User: This site on a PASTA domain-containing protein from Pseudonocardiaceae sets exposed nonpolar side chains beside an acidic, proline-rich loop. How can an antibody cover the greasy surface while satisfying carboxylates that would otherwise face water?

The target sequence: MKTPELVLVPALVGLPAAQAHEVAMAARVVAVDPDPDTPPTVEGTVTAQQPGPGTRVPAGEAVTIWVEPDSGGGGGGGGGNMPRVEPDKPLDGAGAN

The starting antibody Fv: VH: EVQLQESGPSLVKPSQTLSLTCSVTGDLVTSGSWSWIRKFPGNKLEYMGYILINGITYYHPSLKSRISITRDTSKNQHYLQLSSVTTEDTATYYCANTSSSYWGEGTLVTVSA VL: DIVLTQSPATLSVTPGDSVSLSCRASQSVMFALHWYQQKSHESPRLLIKYAMFRLSGIPSRFSGSGSGTDFTLSINSVETEDFGMYFCQQSFSSTRTFGGGTKLEIK

The two are predicted to dock like this:
Amino acid sequence: MKTPELVLVPALVGLPAAQAHEVAMAARVVAVDPDPDTPPTVEGTVTAQQPGPGTRVPAGEAVTIWVEPDSGGGGGGGGGNMPRVEPDKPLDGAGAN
Amino acid sequence: EVQLQESGPSLVKPSQTLSLTCSVTGDLVTSGSWSWIRKFPGNKLEYMGYILINGITYYHPSLKSRISITRDTSKNQHYLQLSSVTTEDTATYYCANTSSSYWGEGTLVTVSA
Amino acid sequence: DIVLTQSPATLSVTPGDSVSLSCRASQSVMFALHWYQQKSHESPRLLIKYAMFRLSGIPSRFSGSGSGTDFTLSINSVETEDFGMYFCQQSFSSTRTFGGGTKLEIK
Repeated sequence: MKTPELVLVPALVGLPAAQAHEVAMAARVVAVDPDPDTPPTVEGTVTAQQPGPGTRVPAGEAVTIWVEPDSGGGGGGGGGNMPRVEPDKPLDGAGAN
Repeated sequence: EVQLQESGPSLVKPSQTLSLTCSVTGDLVTSGSWSWIRKFPGNKLEYMGYILINGITYYHPSLKSRISITRDTSKNQHYLQLSSVTTEDTATYYCANTSSSYWGEGTLVTVSA
Repeated sequence: DIVLTQSPATLSVTPGDSVSLSCRASQSVMFALHWYQQKSHESPRLLIKYAMFRLSGIPSRFSGSGSGTDFTLSINSVETEDFGMYFCQQSFSSTRTFGGGTKLEIK
């Protein structure tokens, strides 16, 4: 069994989101949104991270970042990264009757 | 271990709606995010769309008016519906989770008169 | 749409050769570029996520590099089981897209 390479989680809080992605990758971790399956947030400022800086994790591990939009005019969600669709109603189990 | 299996018709006539089911075992459909991907003749892949754990969907723009991805928690399944099919929709259809760690075996769907 | 252009379309090699496959994006995808292998009659398999991180169980002869618009998958000393299709895929946009693929075939 191979021992995974461990790396230190960098400090991301306070960085512009785009820079946070670069800093994370340079430290060999991946900055992700709270739902990592969504497109990455690249505009705004990182206000929190989990796990915190100095935590030892395997290389390639996800570090969740919370991003606050730019104040004074920043809208959340870059339009190109997030076409908003209302959640579909699941196919009802009763429909399979 | 999580397993995915596609099911549905192998032959569909033009203008009909293609309906495919992905059955999930080994995990809850509500605990994951799920994708549909197809492979055309000629070895080209298309990421058709996906449904996130919170129910938000994302669809490829070329399919936007014809595609629906939904899920059913009671049956632990998620679904693809593609309306108004043409012969250009002939492909092998795969379901997968969005991190691409689990894939179905794929099902060939032929659209033909 | 973010277009991913893979080259070459076909790469004919003898086992033991080392090869590089290119993927170029029409706009920056930062590190959100992933590499897949698909052998005949199989489902796609994720090899490398986020440009450079091999998934568990993927042989170390596979490596990925690049960021932004230019990405490379390298296979050091191709083995017979490596022949098949290779695709890049980006997740930077909400519209996820694949490259056109590179066929790795035996010379």

Expert: The starting design divides the job. With each chain numbered sequentially, light-chain Phe31, Met52 and Phe53 gather around Met25 on a target helix, while heavy-chain Ser33 and Thr98 hydrogen-bond to Asp37 in the target's loop. Light-chain Arg96 bonds to that aspartate's backbone. All structures and outcomes here are computed predictions, unconfirmed by experiment. Each trial is compared with the template, the best design so far.

User: What does heavy-chain Ser33Thr do?

Expert: It ranks lower, so the template stands. Ser33 hydrogen-bonds to target Asp37. Threonine keeps a hydroxyl, but its extra methyl may crowd that contact, although the variant's pose is too uncertain to tell.

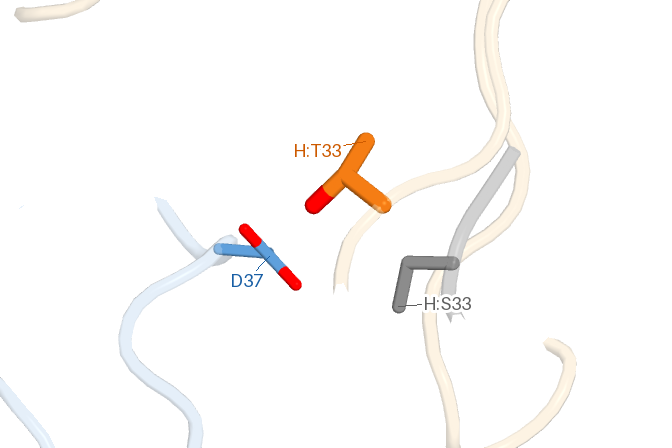
Heavy-chain Ser33Thr beside target Asp37, with the old side chain gray, the new one orange and the target blue. The close-ups each come from a single predicted structure, whose polar contacts are dashed; the text follows the consensus of the predictions, so the two can differ.

User: And heavy-chain Ser100Arg?

Expert: Predicted binding is far stronger, and this becomes the template. Neither residue at this CDR-H3 position steadily touches the target, so the effect seems indirect. The pose shifts: heavy-chain Ser33 and the backbone of heavy-chain Ile53 gain hydrogen bonds to target Asp35, and heavy-chain Leu52 reaches target Thr38. Meanwhile, heavy-chain Thr98 releases target Asp37, and light-chain Phe92 leaves target Pro40.

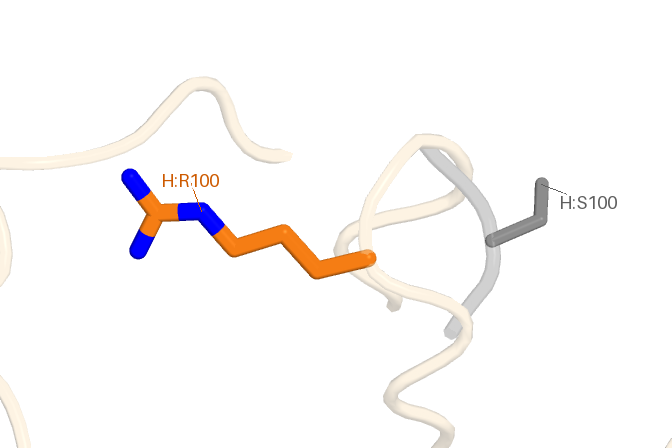
Heavy-chain Ser100Arg, with no target residue near enough to draw.

User: What about heavy-chain Tyr50Leu with light-chain Phe53Gln and Ser94Ile?

Expert: The combination ranks far lower and is dropped. Light-chain Phe53 lies against target Met25, Arg28, Val30, Ala59 and Gly60, whereas the other two residues only graze the acidic loop. Trading that ring for a polar amide is a plausible cause, but the substitutions come together and yield no reliable pose.

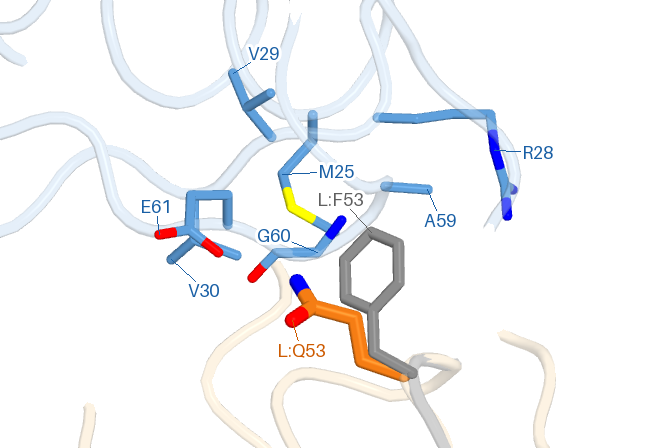
Light-chain Phe53Gln among target Met25, Arg28, Val30, Ala59 and Gly60.

User: How does heavy-chain Leu52Ser fare?

Expert: The modelled interaction gets weaker, so leucine stays. It rests against target Asp37 and Thr38, while the shorter serine hardly reaches Asp37. Light-chain Phe92 regains target Pro40 as the pose shifts, but heavy-chain Ser33, Ile53 and Ser99 lose hydrogen bonds to the target's aspartates. Leucine's bulk may help keep those polar partners aligned.

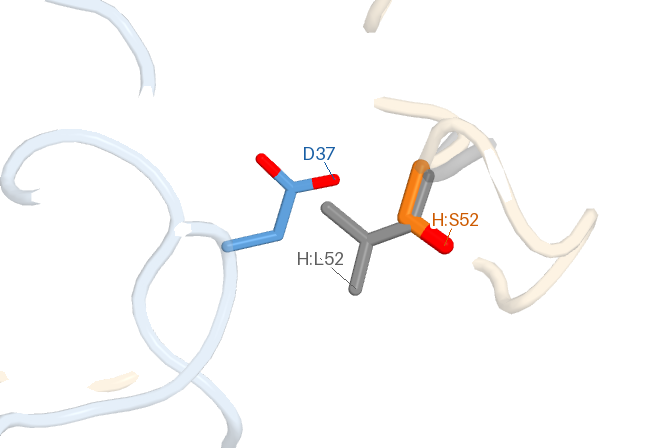
Heavy-chain Leu52Ser next to target Asp37.

User: Suppose heavy-chain Ser33Lys and Tyr58Val come with light-chain Phe31Leu?

Expert: That variant is predicted to bind far more weakly and is set aside. In the template, heavy-chain Ser33 bonds to target Asp35, heavy-chain Tyr58 covers target Pro39, and light-chain Phe31 meets target Glu22 and Met25. Lysine might complement the acids yet be too long here, and two aromatic surfaces disappear as well. No dependable pose emerges, and the blame cannot be divided.

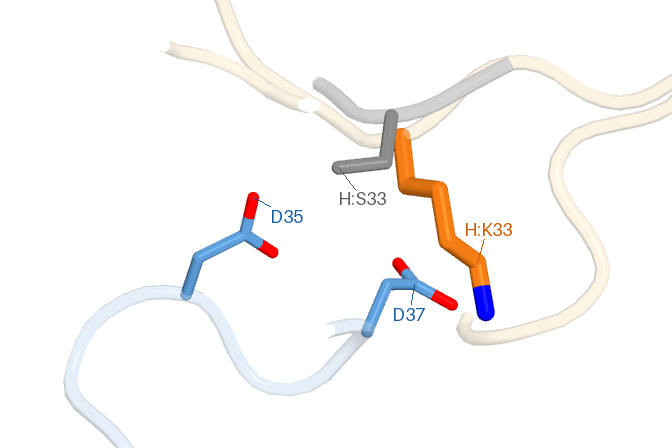
Heavy-chain Ser33Lys with target Asp35 and Asp37.

User: What happens with light-chain Phe53Glu alone?

Expert: The predicted effect is strongly negative, and phenylalanine is retained. The variant cannot be placed with confidence, but the original ring covers the largely nonpolar patch around target Met25, Val30 and Ala59. Burying a carboxylate there probably costs more than the nearby target Arg28 could repay.

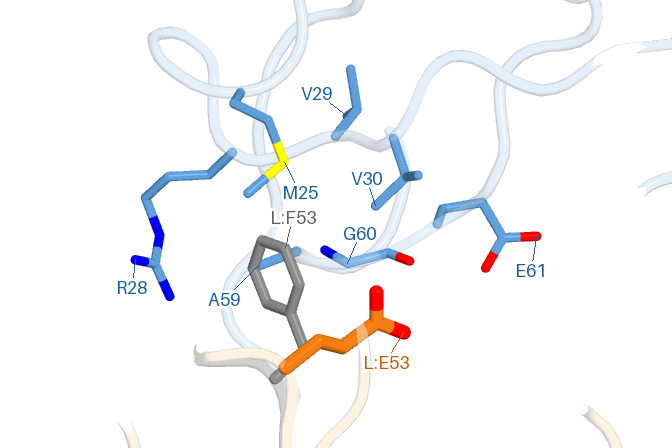
Light-chain Phe53Glu facing target Met25, Arg28, Val30, Ala59 and Gly60.

User: And heavy-chain Tyr50Glu with light-chain Ser91Tyr and Phe92Gln?

Expert: This ranks far lower, leaving the template unchanged. Light-chain Phe92 sits against target Val42, and the other two residues skim the loop around target Pro39. Lost nonpolar contact, crowding by the new tyrosine or an acid near target Asp37 could each contribute, and there is no trustworthy pose to distinguish them.

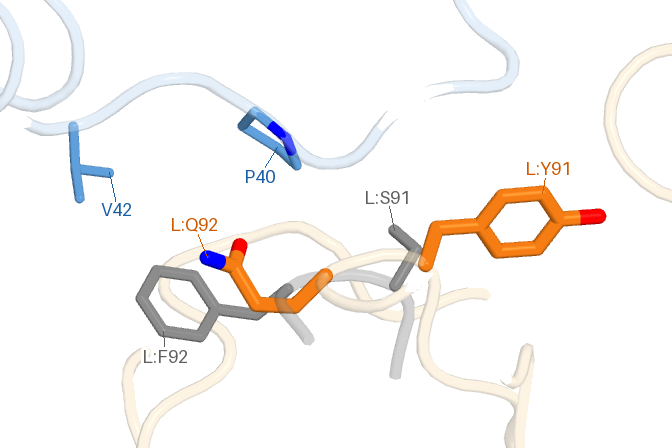
Light-chain Phe92Gln and Ser91Tyr near target Pro40 and Val42.

User: What does light-chain Met30Leu give?

Expert: Predicted binding is about the same, and methionine stays. It contacts target His21, while leucine, in a shifted pose, just brushes target Val42. The exact shape of this nonpolar side chain seems to matter little.

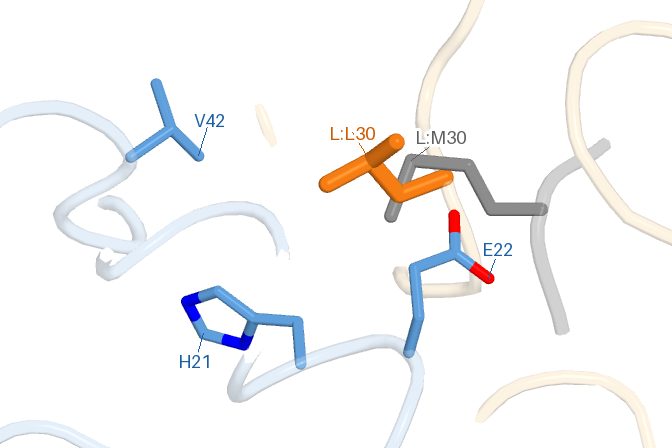
Light-chain Met30Leu with target His21, Glu22 and Val42.

User: How about heavy-chain Ser33Asn with light-chain Ser91Met and Ser94Ile?

Expert: The predicted effect is negative, so none is kept. Each new residue finds a partner: heavy-chain Asn33 hydrogen-bonds to target Asp35 and Asp37, and light-chain Met91 and Ile94 meet target Asp37 and Pro39, respectively. However, the pose shifts, heavy-chain Leu52 loses its packing, and heavy-chain Ile53 loses its backbone bond to target Asp35. The new contacts apparently do not make up for those displaced.

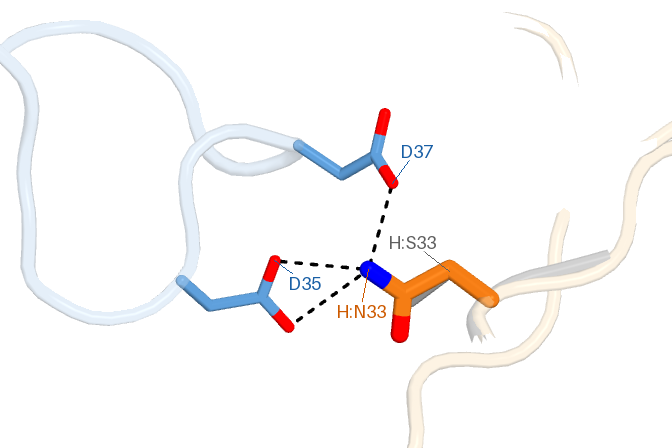
Heavy-chain Ser33Asn beside target Asp35 and Asp37.

User: What about heavy-chain Ile53Arg with light-chain Ala51Val and Ser93Gly?

Expert: This design is predicted to bind more tightly, and all three substitutions enter the template. Where isoleucine bonds to target Asp35 through its backbone, arginine forms salt bridges with target Asp35 and Asp37. The accompanying shift costs heavy-chain Ser33 its bond to Asp35 and light-chain Arg96 its salt bridge with Asp37. Light-chain position 51 still has no steady contact, and position 93 still only grazes target Pro39. Charge pairing is thus the likeliest explanation, though this trial does not isolate it.

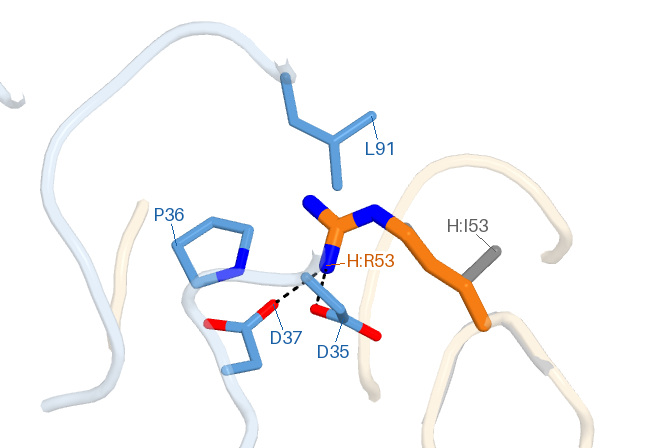
Heavy-chain Ile53Arg alongside target Asp35, Pro36 and Asp37.

User: And heavy-chain Ser99Thr?

Expert: It ranks about level with the template, which keeps serine. Both hydroxyls hydrogen-bond to target Asp37. Threonine adds packing there, and heavy-chain Ser33 gains a backbone hydrogen bond with the same aspartate, without evident benefit.

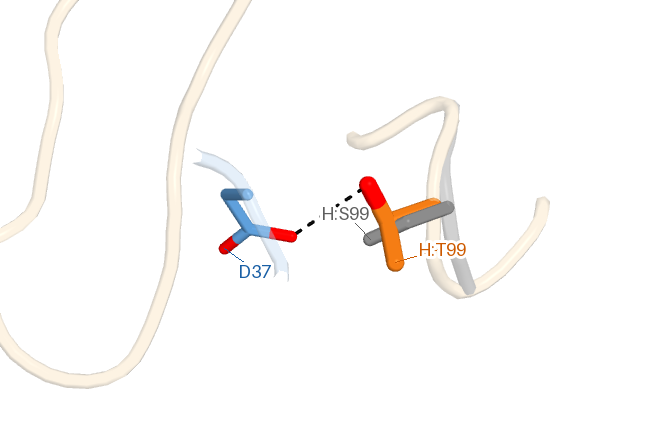
Heavy-chain Ser99Thr next to target Asp37.

User: What follows from light-chain Arg96Glu?

Expert: The modelled interaction gets much weaker, so arginine remains. It donates a hydrogen bond to the backbone of target Asp37, whereas glutamate makes no lasting contact. Heavy-chain Tyr58 also slips off target Pro39. Glutamate's side chain cannot donate that bond, and the acidic loop probably repels it.

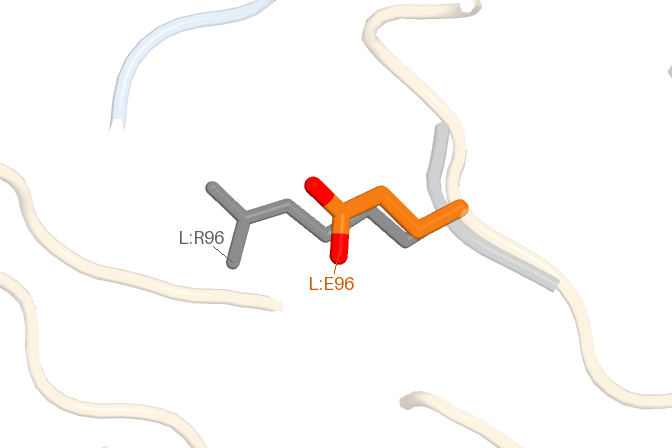
Light-chain Arg96Glu, with no target residue within drawing range.

User: How does heavy-chain Arg100Leu compare?

Expert: Predicted binding hardly changes, and the template keeps arginine. Neither side chain holds onto the target, though heavy-chain Thr98 gains packing on target Asp37 as heavy-chain Ser99 loses its bond there. The earlier gain at position 100 therefore seems not to require positive charge. Greater bulk or the removal of serine may matter, but the contacts do not settle it.

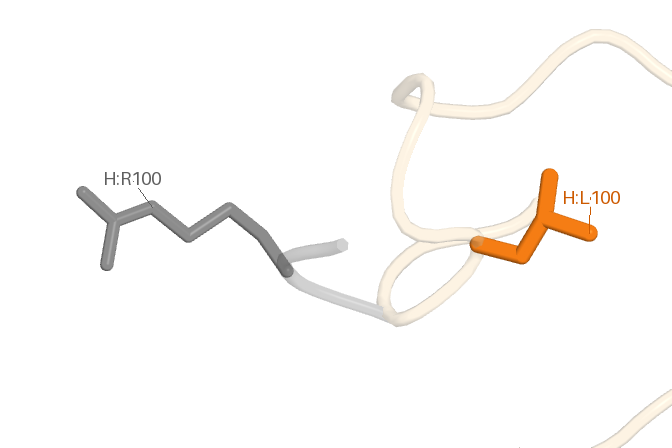
Heavy-chain Arg100Leu, with no target residue close enough to show.

User: What if heavy-chain Arg53Gln joins light-chain His34Gln and Gly93Pro?

Expert: The variant ranks much lower and is discarded. Heavy-chain Gln53 touches target Asp35 and bonds to it through the backbone, but the salt bridges are gone. Contacts at the two light-chain positions stay minimal or absent. This fits a role for charge at heavy-chain position 53, although the light-chain substitutions could also disturb the antibody's loops.

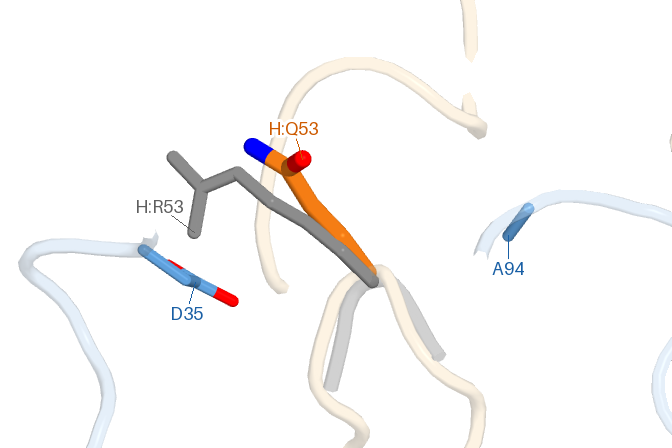
Heavy-chain Arg53Gln with target Asp35 and Ala94.

User: What does light-chain Met30Leu do on the current template?

Expert: The predicted effect is again roughly neutral, so methionine is kept. Here it touches target Ala18, His21 and Val42, while leucine keeps only His21. That wider reach appears to add little.

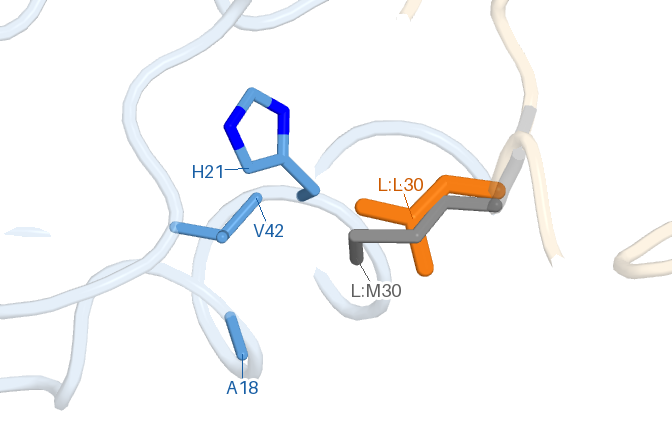
Light-chain Met30Leu near target Ala18, His21 and Val42.

User: And heavy-chain Arg53Val and Ser99Thr with light-chain Tyr50Lys?

Expert: Predicted binding is far weaker, and the template holds. The antibody adopts a different pose: heavy-chain Val53 meets target Pro16 and Gln19 instead of the aspartates, heavy-chain Thr99 bonds to target Glu22 instead of Asp37, and light-chain Lys50 loses tyrosine's contact with target Val30. Since Ser99Thr alone is tolerated, suspicion falls on the lost salt bridges, the lost ring or both.

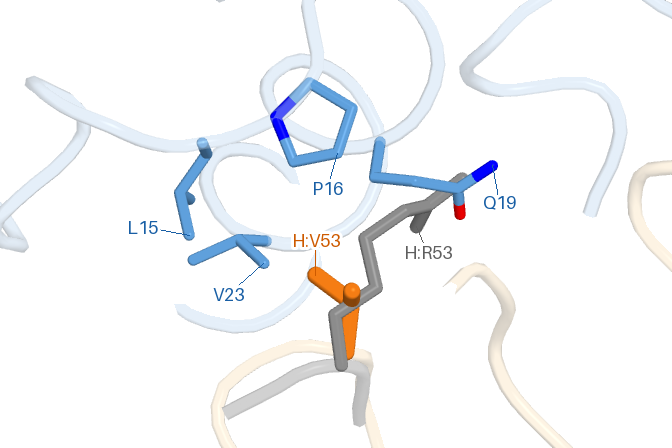
Heavy-chain Arg53Val among target Leu15, Pro16, Gln19 and Val23.

User: What about light-chain Ser91Thr?

Expert: The modelled interaction is about as strong as before, and serine stays. Either residue only skims target Pro39 and Pro40, so there seems to be room for a methyl. Light-chain Phe31 picks up target His21 as the pose shifts.

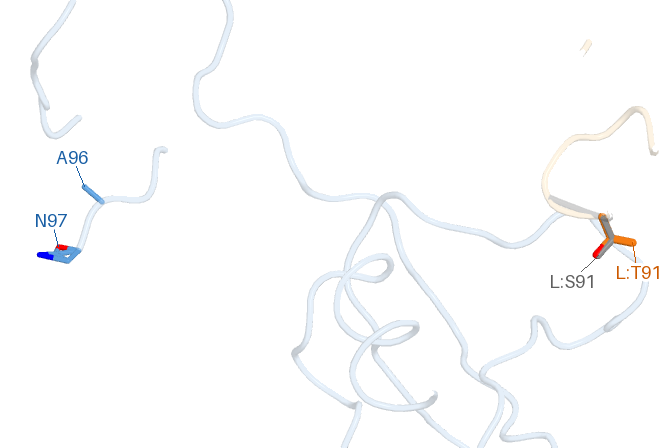
Light-chain Ser91Thr with target Ala96 and Asn97.

User: And light-chain Gly93Ile?

Expert: It ranks about the same and is not adopted. Isoleucine, like glycine, makes only glancing contact with target Pro39, suggesting that its bulk goes largely unused. Heavy-chain Tyr58 loses its packing on that proline at no clear cost.

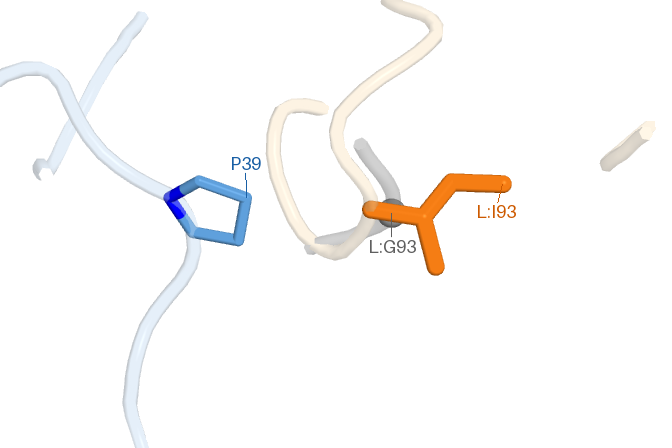
Light-chain Gly93Ile beside target Pro39.

User: Which design is best overall?

Expert: It is the template carrying heavy-chain Ile53Arg and Ser100Arg with light-chain Ala51Val and Ser93Gly. It ranks far higher than the start, and its interface is predicted with confidence.

Its sequences are: VH: EVQLQESGPSLVKPSQTLSLTCSVTGDLVTSGSWSWIRKFPGNKLEYMGYILRNGITYYHPSLKSRISITRDTSKNQHYLQLSSVTTEDTATYYCANTSRSYWGEGTLVTVSA VL: DIVLTQSPATLSVTPGDSVSLSCRASQSVMFALHWYQQKSHESPRLLIKYVMFRLSGIPSRFSGSGSGTDFTLSINSVETEDFGMYFCQQSFGSTRTFGGGTKLEIK

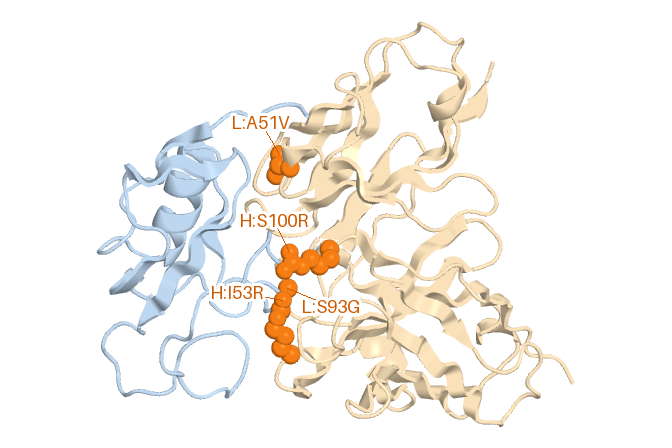
The whole final complex, with the target pale blue, the binder pale orange and side chains that differ from the start as orange spheres.

User: So what does this target want from a binder?

Expert: The predictions favor aromatic and nonpolar cover around target Met25 and Val30. The clearest case is light-chain Phe53. Light-chain Phe31, Tyr50 and Phe92 extend the aromatic surface, though they are changed only in combinations.

At target Asp35 and Asp37, they favor positive charge and hydrogen-bond donors: arginine at heavy-chain 53 and light-chain 96, supported by a small serine at heavy-chain 33 and leucine at heavy-chain 52. Serine or threonine serves at heavy-chain 99. Away from direct contact, heavy-chain 100 does much better with arginine than serine, and leucine does about as well as arginine. Light-chain 30 and 91 tolerate conservative substitutions, and light-chain 93 accepts isoleucine.

The predictions argue against acidic side chains at light-chain 53 or 96, enlarging heavy-chain 33, shrinking heavy-chain 52, and adding contacts that displace the existing hold on the acidic loop.